# A minibinder against a DUF6894 domain-containing protein

The starting design is a 71-residue minibinder that lays two strands and a helix against its target, a DUF6894 domain-containing protein from Alphaproteobacteria. Every structure and outcome here is a computed prediction, and none has been measured.

Target sequence: MPRFFLHQQTRTSRIDDPEGSDLPDLAAARGEAVRAARQLLAAALLEGVDPQGVGFEISDEWGCNLLYVAFRDVLPPSFCDPPVGTAW

Starting design: QTIEIDDPAYRLTVRPESDPRHGRPNFIYVLRDRNGNVIAVGLIRMRAERASEDAVAERARAVAAQILAAQ

Computed backbone of the complex, before any changes:
């Protein structure tokens, strides 16, 4: 089973995932990154602070950069979209 | 089982976050300066068999050091 590393990208650095996760494919790794990002964002909201992160960088066990999951893209669409109807 | 880490330059709290999706423990950390202002909030991901209180605290201190060095 492939191993994927979900490194947290901040504005100024990268916080490494030292253990990684054994996941069946890249789509599963993306799903895990989305869930982890949502947990982090929920914690930041409860604290009333900017989480200081921009996303998760997904790498394989050879260090190749495979995919990036931006924190702003993991929110439900209604949080990010303009008001429904767009007439306002 | 919140872990409190009080350093001369910062304060760090770490608490477990249940994640039933995968059964894998996540730990939420909050890093504060000495005035109580939150500097960062984030996740520490560790396998359950490696997540002793001492191991989590060691990882959290390393993350705090990395964040502070990047400022």
């Amino acid at each position: 089973m492939p191993r994927f590393f979900l490194h947290q990208q901040t504005r100024t650095s990268r916080i490494d995932d030292p253990e990684g996760s054994d996941l069946p494919d890249l789509a599963a790794a993306r799903g895990e990154a989305v869930r982890a990002a949502r947990q982090l964002l929920a914690a930041a909201l409860l604290e009333g602070v900017d989480p200081q992160g921009v996303g998760f960088e997904i790498s394989d066990e050879w260090g190749c950069n495979l995919l990036y999951v931006a924190f702003r893209d993991v929110l439900p669409p209604s949080f990010c979209d303009p008001p429904v109807g767009t007439a306002w | 089982q919140t872990i409190e880490i009080d350093d001369p330059a910062y304060r760090l709290t770490v608490r477990p976050e249940s994640d039933p999706r995968h059964g894998r423990p996540n730990f939420i950390y909050v890093l504060r300066d000495r005035n109580g202002n939150v500097i960062a909030v984030g996740l520490i991901r560790m396998r359950a068999e490696r997540a002793s209180e001492d191991a989590v605290a060691e990882r959290a201190r390393a993350v705090a050091a990395q964040i502070l060095a990047a400022q």

Binder residues I28, V41 and L43, on strands 3 and 4, cover a nonpolar helical patch formed by target A36, L40 and A43. Around it, binder R24, R32, R45 and R47 form salt bridges with target E19, E47, E32 and D22, respectively. The binder's helix lies along a target loop, with binder V63, Q66 and I67 around target I15 and binder R59 against target P18.

Each candidate adds one mutation to the incumbent, the best binder design so far, and is compared with it. Only a mutation that scores above the incumbent is carried forward.

## Strand 4 and the nonpolar patch

L43->M scores level with the starting design. Methionine covers target A36 and L40 as leucine does, and its backbone gains a hydrogen bond to target Q8. The patch appears to accept another nonpolar side chain of similar size.

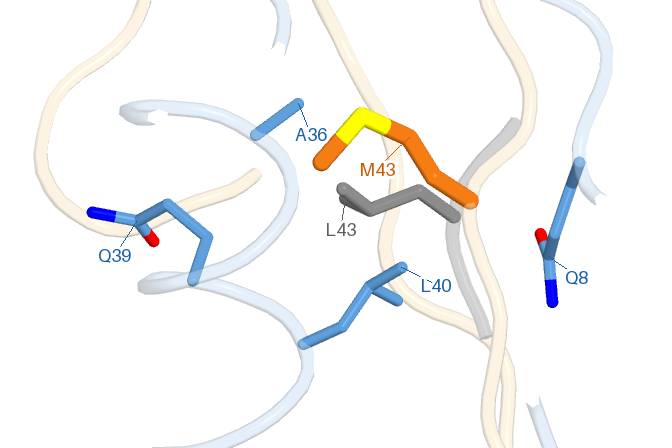
L43->M beside target Q8, A36, Q39 and L40, with the old side chain in gray, the new one in orange and target residues in blue. Only one of the repeated predictions is pictured each time, with dashes for its possible hydrogen bonds; the text follows the consensus of the predictions, so the two can differ.

L43->I is a better predicted binder and becomes the incumbent. Isoleucine keeps the contacts with target A36 and L40 and also meets target Q39, against which binder N26 now rests. Its beta-branched side chain generally suits a strand and may fit this surface more closely.

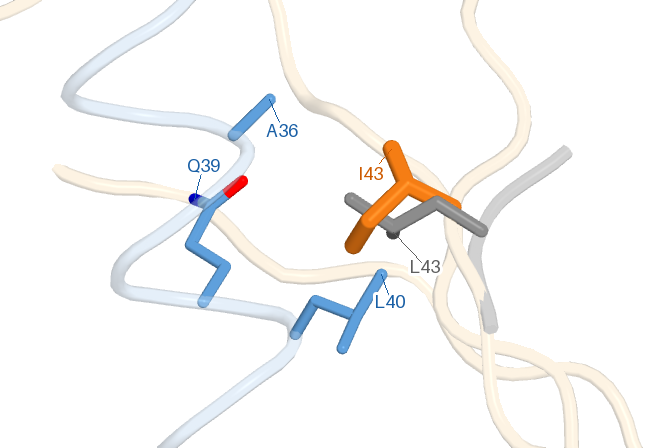
L43->I with target A36, Q39 and L40.

V41->W scores far below the incumbent. Valine sits against target A43, A44 and E47; tryptophan keeps A44, shifts to target L40 and P51, and makes a backbone hydrogen bond to target Q8. Binder V30 also loses target E47, suggesting that the large ring disturbs how the strands are seated.

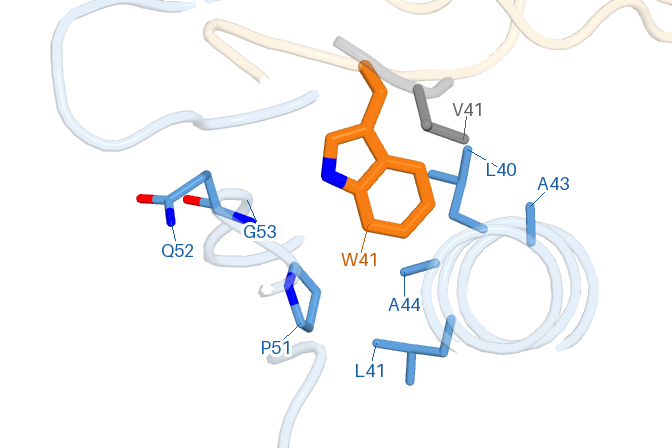
V41->W among target L40, A43, A44 and P51.

## The binder helix and the sheet face

E53->D makes no appreciable difference in silico. Neither acid holds a lasting target contact from this position on the binder's helix, which may be why the shorter one is tolerated.

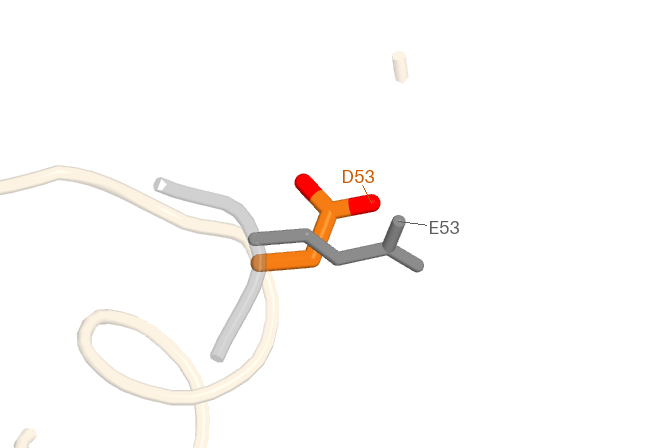
E53->D, with no target residue close enough to draw.

R32->K ties with the incumbent. The strand 3 arginine forms a salt bridge with target E47, whereas lysine only grazes that residue. Keeping a positive charge nearby may be enough.

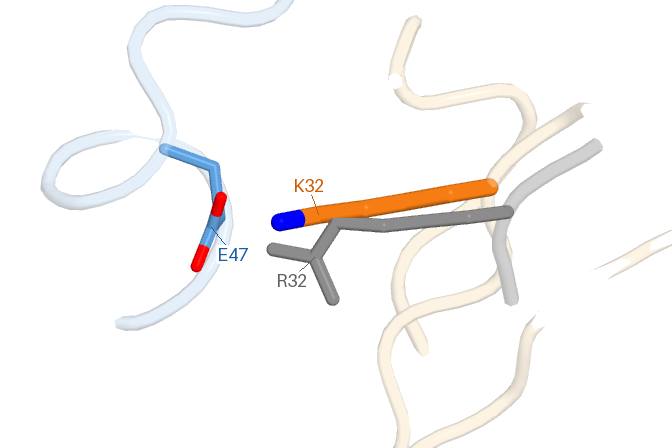
R32->K near target E47.

I43->K is a much poorer predicted binder. Lysine still lies against target A36, Q39 and L40, and it hydrogen-bonds to Q39 while binder N26 loses its hold on that residue. The likely cost is placing a charge on a largely nonpolar patch, where leucine, methionine and isoleucine all fare better.

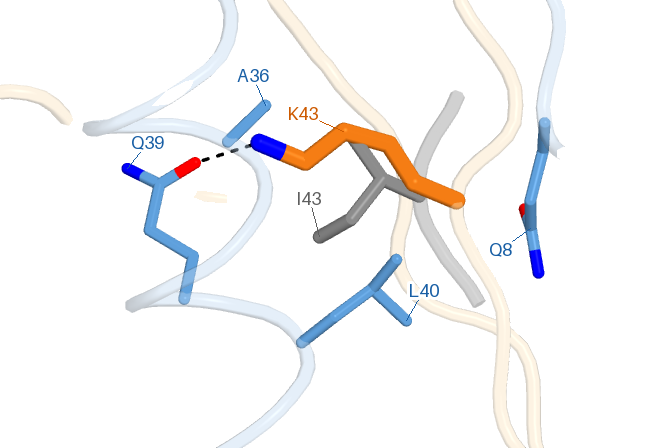
I43->K with target Q8, A36, Q39 and L40.

I28->A scores about the same as the incumbent. On strand 3, a marginal contact with target A43 gives way to one with target Q39. Other contacts rearrange: binder R15 gains a salt bridge to target E47, and binder V41 leaves target A43. Bulk at position 28 seems dispensable.

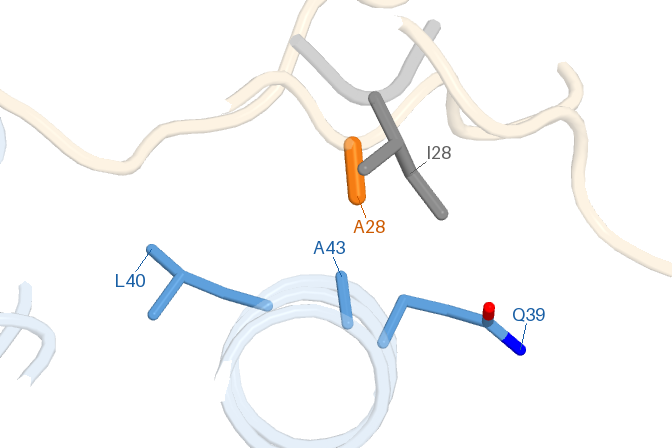
I28->A beside target Q39, L40 and A43.

## Arginines around the rim

R15->M underperforms in silico. Neither residue steadily contacts the target from this strand 2 position, although binder V41 loses target A44. The direct contacts do not explain the drop.

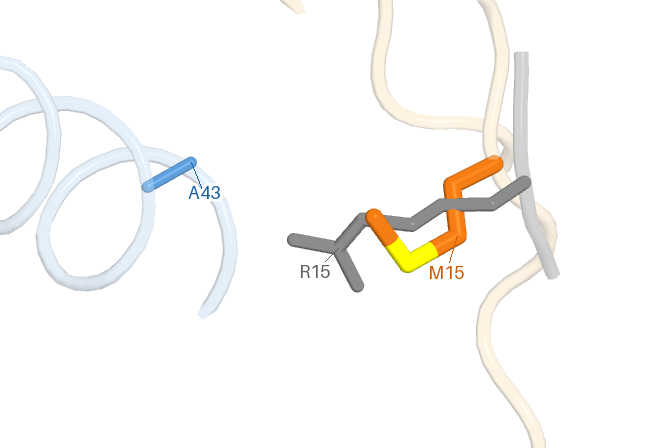
R15->M near target A43.

R59->N scores below the incumbent. In the incumbent, this helix arginine leans on target P18 and pairs with target E19. Asparagine only brushes P18, and binder Q66 loses its hydrogen bond to the backbone of target R14. The shorter, neutral side chain probably lacks the reach and charge that suit this loop.

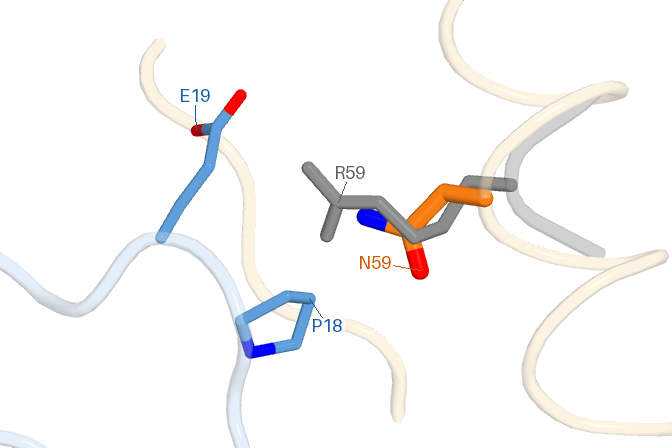
R59->N with target P18 and E19.

R15->L gives a poorer predicted binder. Leucine makes faint contact with target A43, while binder V41 loses both target A43 and A44. Both nonpolar replacements loosen the contacts of V41, so arginine may support that part of the interface indirectly.

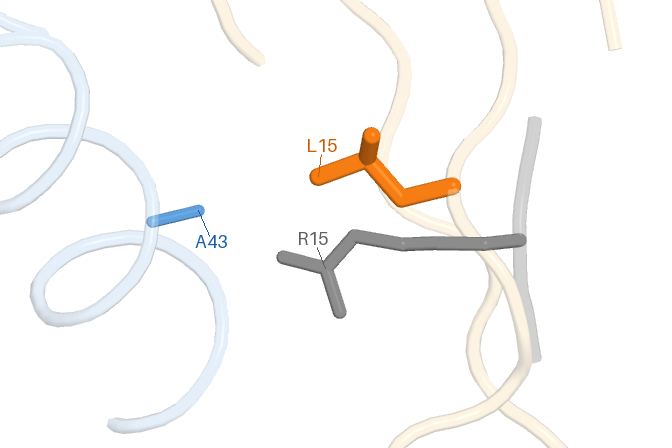
R15->L beside target A43.

With R59->D, the design underperforms in silico. The contact with target P18 and the salt bridge to target E19 disappear, leaving a negative charge close to that glutamate. Repulsion may contribute, but the loss of arginine's interactions is what this candidate shares with the asparagine variant.

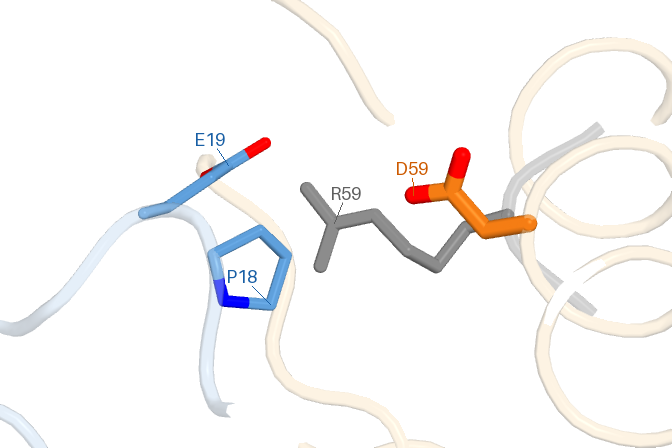
R59->D near target P18 and E19.

R32->H scores below the incumbent. Histidine loses the salt bridge to target E47 and finds no stable partner, and new contacts made by binder V41 and V63 do not compensate. Since lysine is tolerated, the position seems to prefer a long, positive side chain.

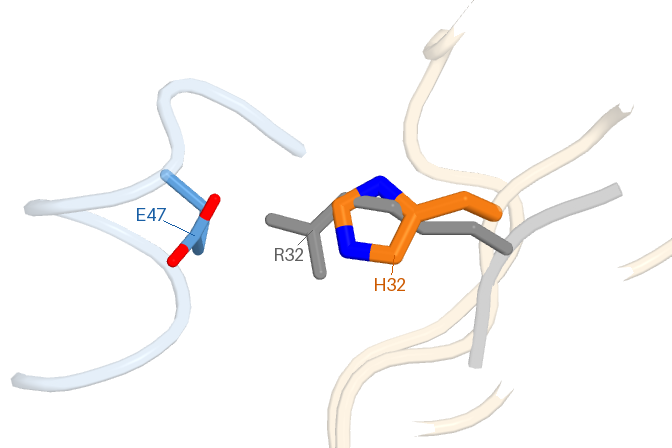
R32->H with target E47.

## Strand 3 and the loop before it

L31->I outperforms the incumbent in silico and is carried forward alongside I43. Neither side chain steadily contacts the target. Elsewhere, binder V41 gains contact with target V49 and a backbone-to-backbone hydrogen bond with target Q52, and binder V63 meets target I15. Some contacts lapse, including that of binder I43 with target Q39. Beta branching may adjust how the sheet sits, making the benefit indirect.

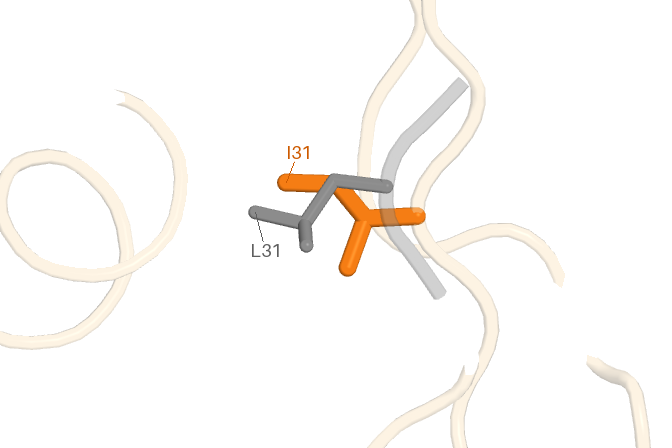
L31->I, with no target residue within drawing range.

N26->T is on a par with the new incumbent. Threonine gives up asparagine's close packing against target Q39 but preserves the hydrogen bond to it. Either small polar residue appears to serve on this part of strand 3.

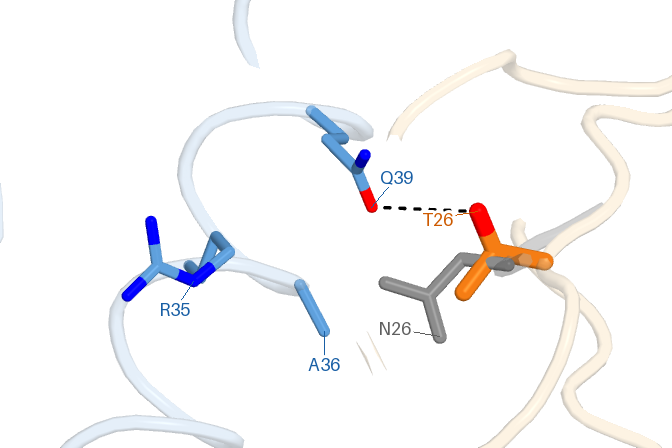
N26->T with target R35, A36 and Q39.

D19->H is a poorer predicted binder. The loop aspartate makes glancing contact with target R35, which histidine does not retain. Binder E17 picks up target R35 and Q39, while binder H22 loses target R35 and binder I28 loses target A43. Removing the negative charge may reorganize the loop.

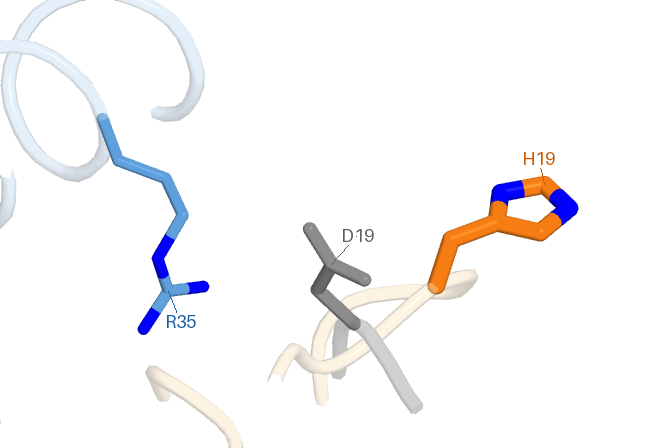
D19->H near target R35.

D19->M scores below the incumbent. Methionine skims target R35 as aspartate does, yet binder E17, H22 and I28 change contacts just as they do with histidine. Proximity alone seems insufficient; aspartate's charge or its influence on loop shape may be what counts.

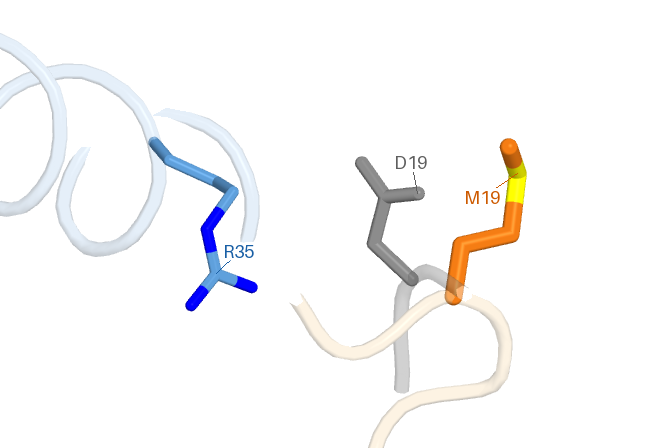
D19->M beside target R35.

P25->R scores above the incumbent and replaces it. Neither residue has a persistent target contact, but the preceding loop engages differently: binder E17 and S18 meet target Q39, and binder R21 forms a salt bridge with target E32. Losses include the salt bridge from binder R47 to target D22. Removing proline's backbone constraint from strand 3 may let the loop settle, although this candidate cannot separate that effect from the addition of arginine.

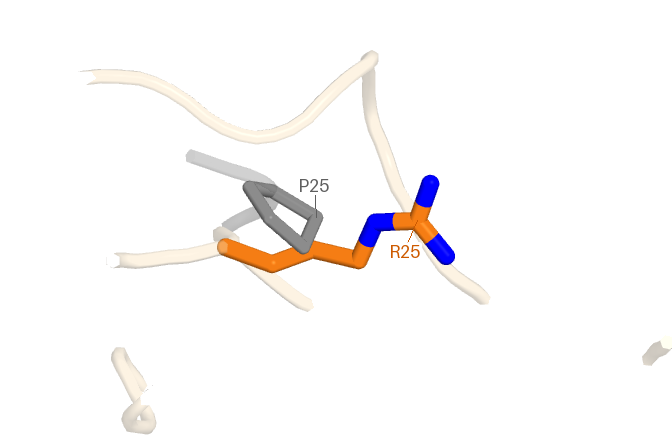
P25->R, with no target residue near enough to show.

## The whole interface

The best design combines L43->I, L31->I and P25->R. It is a far better predicted binder than the starting design, and its interface is modelled with confidence.

Final design: QTIEIDDPAYRLTVRPESDPRHGRRNFIYVIRDRNGNVIAVGIIRMRAERASEDAVAERARAVAAQILAAQ

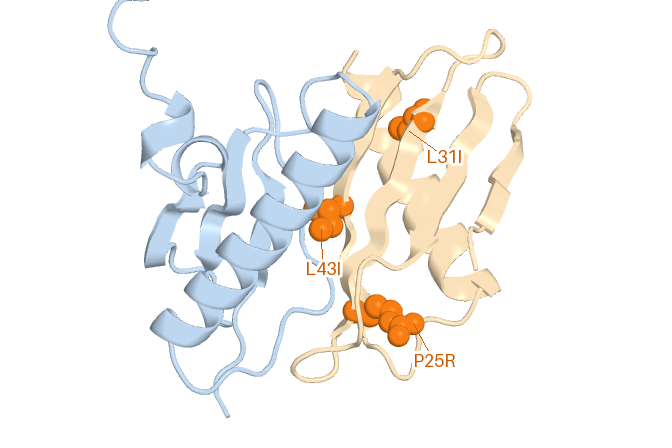
The final complex, with the target in pale blue, the binder in pale orange and the side chains that differ from the start as orange spheres.

The predictions favor compact, branched nonpolar residues at the center: binder I43 over target A36 and L40, and binder V41 against target A43, A44, E47 and V49. Binder V63, Q66 and I67 enclose target I15, though no candidate tests them. At the rim, the models prefer a long positive side chain at binder position 32, facing target E47, and arginine at binder position 59, beside target P18 and E19. A small hydrogen-bonding residue at binder position 26 suits target Q39. Binder R15, D19, R25 and I31 are also favored despite having little direct contact.

The clearest things to avoid in the binder, according to the predictions, are lysine at position 43 and a ring as bulky as tryptophan at position 41. Removing the positive charge at 15, 32 or 59, or the negative charge at 19, also lowers predicted binding in every variant tried.